The target is a peptidase S9 prolyl oligopeptidase catalytic domain-containing protein from Catonella morbi.

Target sequence: MEDVQQGLKLIEDNRIKFGIAKNQLAMLGFSGGGHLAAAGAVYGPRRPDCLLLGYPGIVHSKLRALECSDIIERVDANTPPCFLFSTAEDEVTPPEHVLTFASALAKNGVKMEVHIFTQGAHGLSLGTKLTADMNPEFINERFAQWVPLSLQWLKELWKCSLIS

Starting binder sequence: MYLVIKITLNDDGEVEDEEAEEVDSAEDAVDIALEWMSEAESEDTSIMILKDPREGPNLLLHLPKDDDDDGSSEPATKEELVDLLES

All structures and effects described here come from computational prediction, not measurement, and may not reflect real binding.

Predicted binding to the target under L9S+V15A+L60F was impaired. Binder L9 had touched target P148 and L151, and binder V15 had touched P148; neither smaller replacement kept a steady contact. F60, in the fourth strand, kept its backbone hydrogen bond to target A26 and reached target L52. The lost hydrophobic contact may have mattered, as may the bulkier ring.

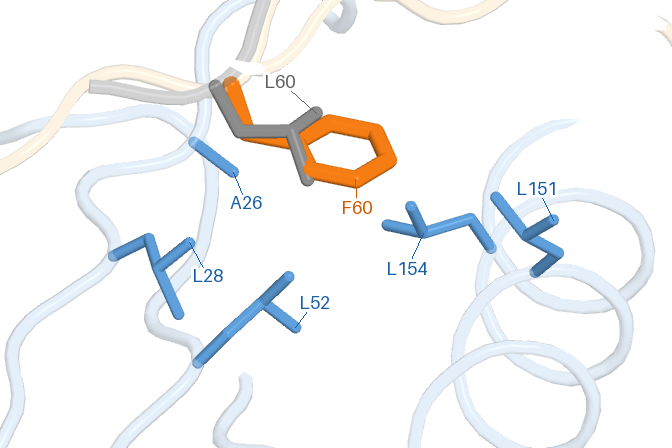
L60F beside target A26, L52, L151 and L154, with the old side chain gray, the new one orange and target residues blue. Here and below, any dashes link polar atoms that lie close in one sampled model; a bond that most other predictions lack is treated as absent in the text.

With G71P, the complex was expected to form about as readily. This binder loop position had no steady target contact as either glycine or proline. A salt bridge appeared elsewhere, between binder R54 and target D133, but the starting sequence remained the working design.

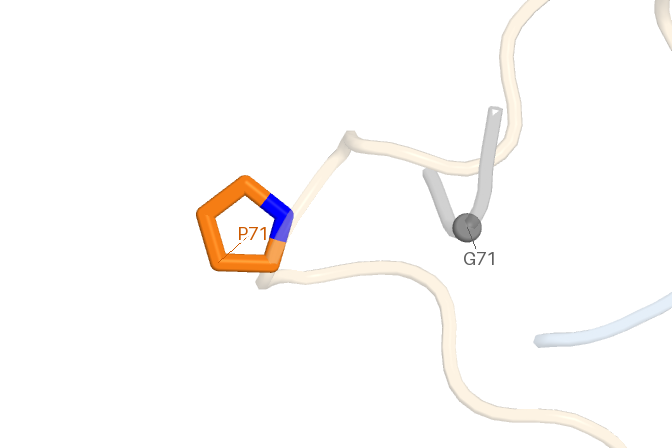
G71P, with the old binder laid onto the new pose and no target residue close enough to draw.

The next variant, M48K+L59V+K65E, greatly hurt predicted binding. Binder M48, in the third strand, had lain against target W146 and V147, and binder L59 against target L25, while loop residue K65 had no steady partner. The variant could not be placed reliably on the target. A charge in methionine's hydrophobic surroundings was a plausible cause, though not an isolated one.

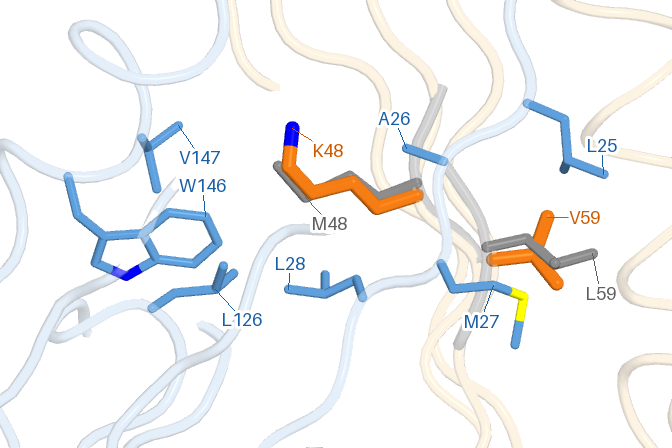
M48K and L59V with target L25, W146 and V147.

Modelled binding under N58G was improved, and this became the working design. In the binder's fourth strand, glycine gave up asparagine's contact with target L28 but kept the backbone hydrogen bond to it. Binder L50 now reached target F30, and binder E80 reached target L10 and I11. Removing the side chain probably let the two proteins settle closer together.

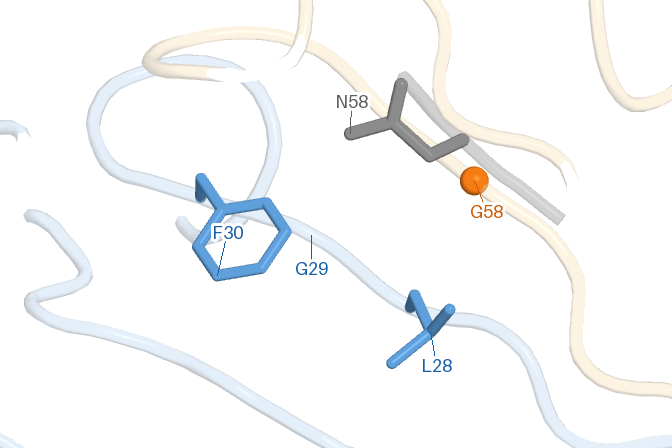
N58G with target L28, G29 and F30.

When the binder carried M48Q, the complex was predicted to form less readily. Methionine had touched target L28, W146 and V147, whereas glutamine kept only L28. Binder I7 and L50 also lost target L151 and L126, respectively. Since the two side chains are similar in length, this single edit suggested that a polar amide suited the hydrophobic patch poorly.

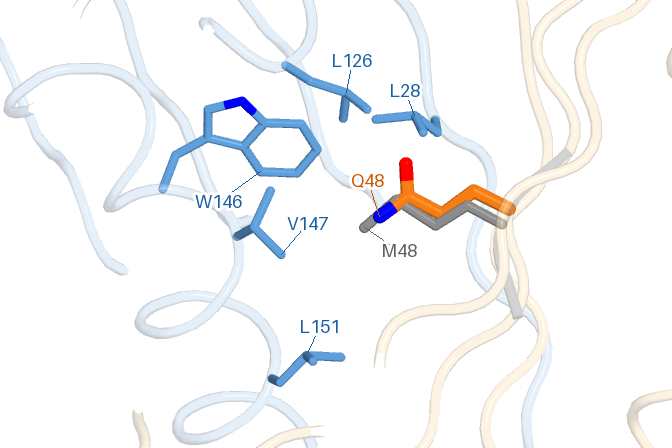
M48Q with target L28, W146 and V147.

S46K+P57R+S87G left computed binding about the same and was not kept. Binder position 46 still touched target L151. At the start of the fourth strand, arginine reached target M27, G33, L36 and A37, where proline had only grazed the surface. However, the terminal G87 lost serine's contacts with target D3 and V4, and the salt bridge from binder D44 to target K155 disappeared. Gains and losses may have cancelled.

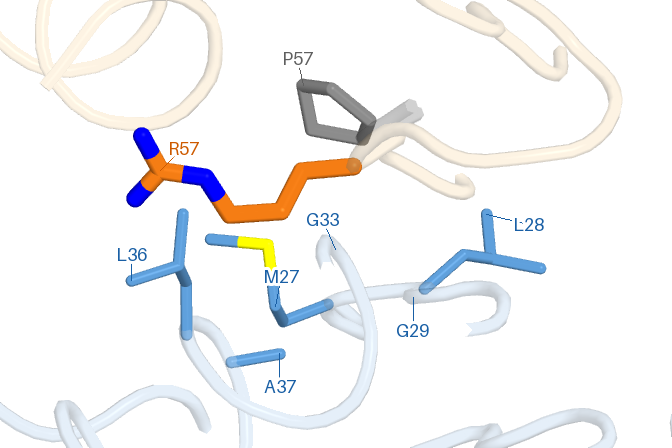
P57R with target M27, G33, L36 and A37.

Predicted binding under L60E+E74I was weakened. Binder L60 had rested against target L151 and L154. Glutamate kept the backbone bond to target A26 and sat by target L52 and L154, placing a carboxylate among leucines, which was probably costly. Binder loop position 74 had no steady contact before or after.

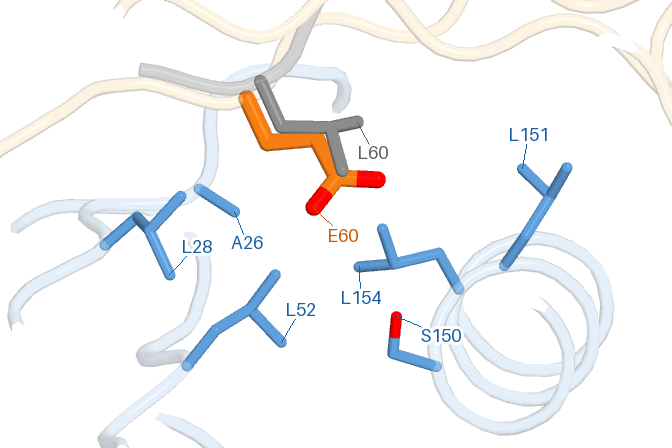
L60E with target A26, L52, L151 and L154.

With L9M+R54I+G58A, the complex was expected to form far less readily. Binder M9 kept leucine's contacts. Loop residue R54 had hydrogen-bonded to the backbone of target G123, T131 and A132, touched F138 and formed a salt bridge with D133. Isoleucine cannot make such polar side-chain bonds, and kept only a backbone bond to target Y55 and contact with G123. Binder A58 put a methyl group against target L28, so crowding may have added to the loss.

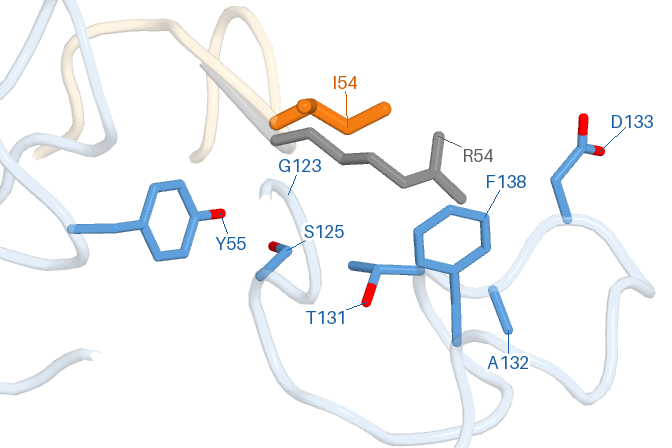
R54I with target Y55, G123, T131, A132, D133 and F138.

P53Y+G58I hurt modelled binding severely. In the binder loop, tyrosine retained proline's backbone bond to target S125 and its contact with T131. Binder I58, however, lost the backbone bond to target L28, and nearby binder E55 lost its own to target G33. This suggested that a branched side chain at 58 pushed the backbones apart, although an effect of tyrosine could not be excluded.

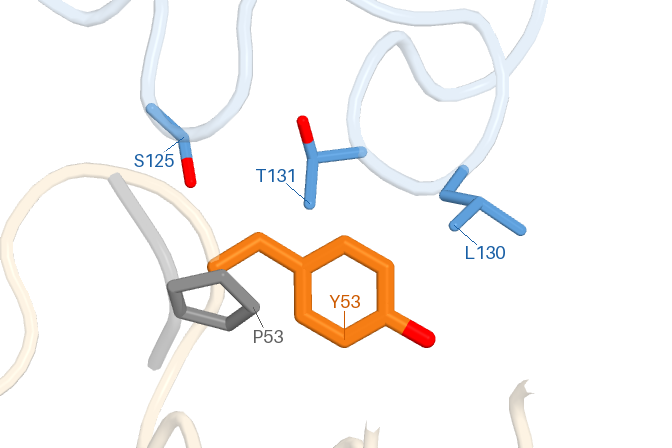
P53Y with target S125, L130 and T131.

Computed binding under R54M+G58L was strongly impaired. Binder M54 traded arginine's hydrogen bonds and salt bridge for contacts with target F30 and S125. Binder L58 kept the backbone bond to target L28 and pressed against L28 and F30, but the binder shifted and its P53 lost the bond to target S125. The new hydrophobic contacts apparently did not make up for the lost polar network or the added bulk.

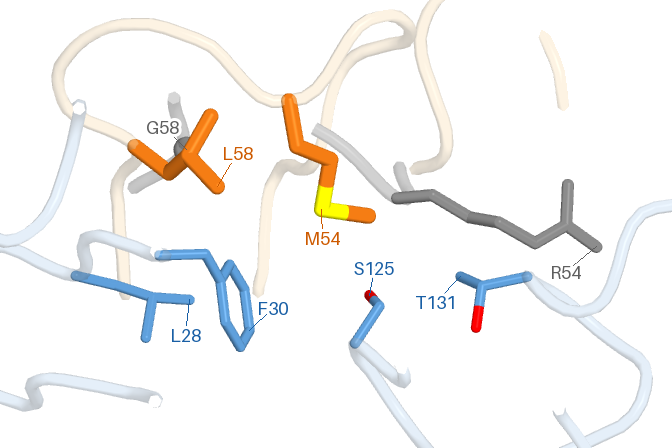
R54M and G58L with target L28, F30, S125 and T131, the old binder laid onto the new pose.

When the binder carried E18I+M48W+L60Y, the complex was predicted to form much less readily. Position 18, in the second strand, still touched target L130. Binder W48 left target W146 and V147 for L52, L151 and L154, the last two formerly partners of binder L60. Y60 touched only target L28 and lost the backbone bond to A26. The two large rings probably competed for limited room.

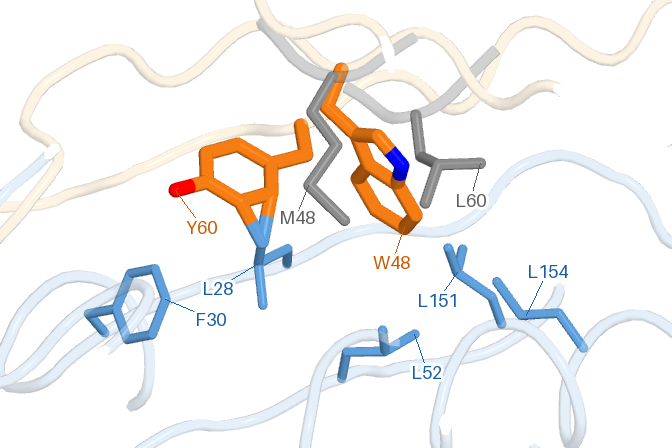
L60Y and M48W with target L28, L52, L151 and L154, the old binder laid onto the new pose.

P57L+H62A+P75I helped predicted binding and became the working design. Binder L57 met target M27, G33 and A37, while I75, in the fifth strand, met target G19 and I20; the prolines had made little or no contact. In the loop between them, A62 still touched target W158 but lacked histidine's backbone bond to target Q24. The binder also shifted. Better hydrophobic coverage was a likely reason for the gain, though no edit could be credited alone.

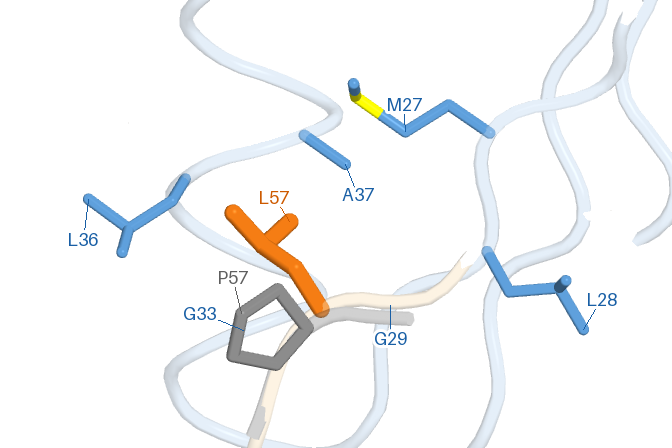
P57L with target M27, G33 and A37.

Modelled binding under D67Y+E74Y was essentially preserved, and the working design stayed unchanged. Binder Y67, in the second helix, gained contact with target L162. Binder E74 had by now formed a salt bridge and a backbone bond with target K22. Tyrosine kept the backbone bond and exchanged the salt bridge for a hydrogen bond to target R46, perhaps an even trade.

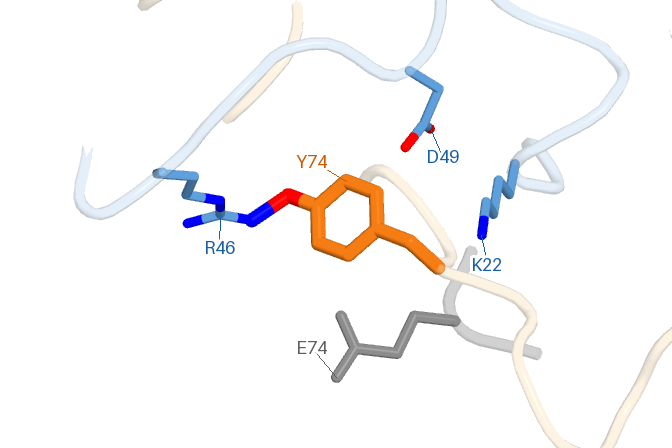
E74Y with target K22 and R46, the old binder laid onto the new pose.

With L50Y+E74S+L84A, the complex was expected to form far less readily. In the binder's third strand, Y50 kept leucine's contacts with target F30 and L126 and added L28. S74 lost the salt bridge to target K22, and A84, in the last helix, lost contact with target M27. Since E74Y had given up that bridge without evident harm, a crowded tyrosine or an uncovered methionine seemed the likelier cause.

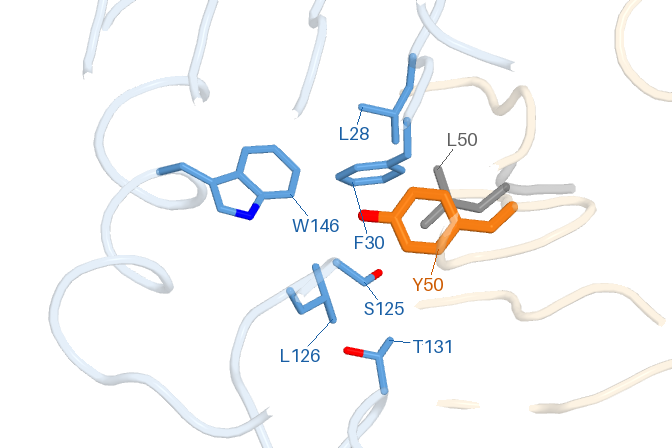
L50Y with target L28, F30 and L126.

E43T+L57F+G58Y greatly hurt computed binding. Binder loop residue T43 gained a backbone bond to target K155, but F57 only brushed the target, losing leucine's contacts with M27 and A37. Binder Y58 lost the backbone bond to target L28 and lay against V4 and M27 as the binder moved. Adjacent aromatic rings were probably too bulky for this closely paired strand.

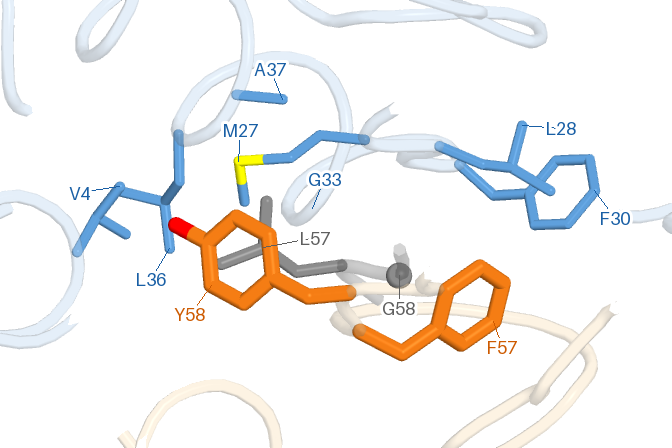
L57F and G58Y with target V4, M27, L28, G33 and A37.

Predicted binding under L63P+A76V was improved, and both edits entered the working design. Binder loop position 63 only skimmed target Q24 before and after. In the fifth strand, V76 kept alanine's backbone bond to target I20 and added contacts with K22 and L25. Valine suits strands and may have filled a small gap, while proline may have stiffened the loop.

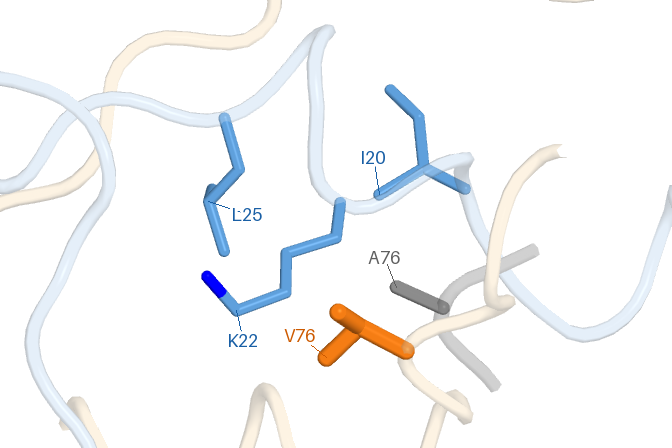
A76V with target I20, K22 and L25.

When the binder carried E55R+L60V, the complex was predicted to form about as readily, and the edits were not kept. Binder R55 retained the loop's backbone bond to target G33 and added contact with S31. V60 kept its bond to target A26 and contact with L154, but exchanged L151 for L28, while binder M48 did the reverse. A smaller aliphatic residue thus seemed tolerable at 60.

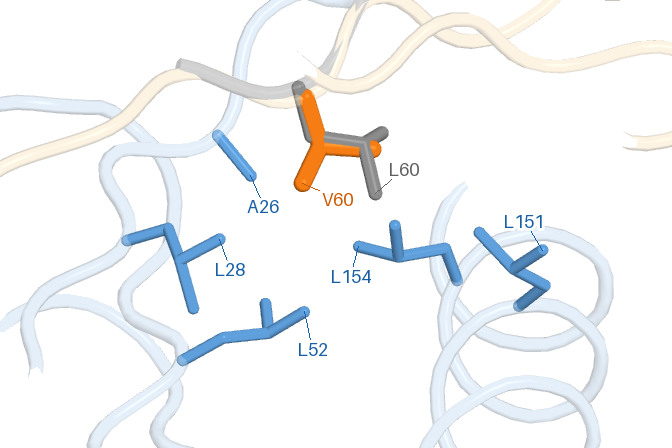
L60V with target A26, L28, L151 and L154.

The best design overall carried P57L+N58G+H62A+L63P+P75I+A76V. It ranked far above the starting binder, with a confidently predicted interface.

Final binder sequence: MYLVIKITLNDDGEVEDEEAEEVDSAEDAVDIALEWMSEAESEDTSIMILKDPREGLGLLLAPPKDDDDDGSSEIVTKEELVDLLES

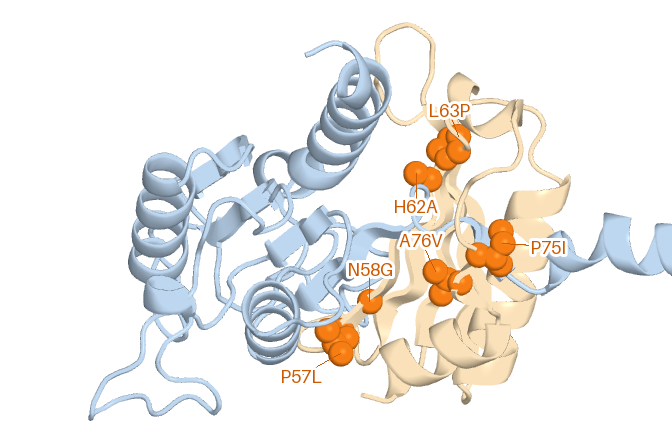
The final complex, with the target pale blue, the binder pale orange and side chains that differ from the start as orange spheres.

The predictions favored a binder that pairs its backbone with the target's: binder 58, 60 and 62 with target L28, A26 and Q24, and binder 74, 76 and 78 with target K22, I20 and F18. Glycine suited 58, and every later variant that put a side chain back there fared far worse, though always alongside other edits.

Around this pairing, the predictions favored medium-sized hydrophobic side chains. These were methionine at binder 48 by target L28 and W146, leucine at 50 by target L126, leucine at 57 by target M27 and A37, and leucine or possibly valine at 60 by target L154. Binder I75 and V76 covered the region of target I20 and L25, binder L9 and V15 covered target P148, and binder L84 covered target M27. Arginine at 54 supplied polar bonds to the target loop around T131.

The changes to avoid, on these predictions, were polar or charged residues at binder 48 and 60, aromatic rings at 48, 50, 57 and 60, and hydrophobic replacements for R54. Of these, only M48Q was tested on its own.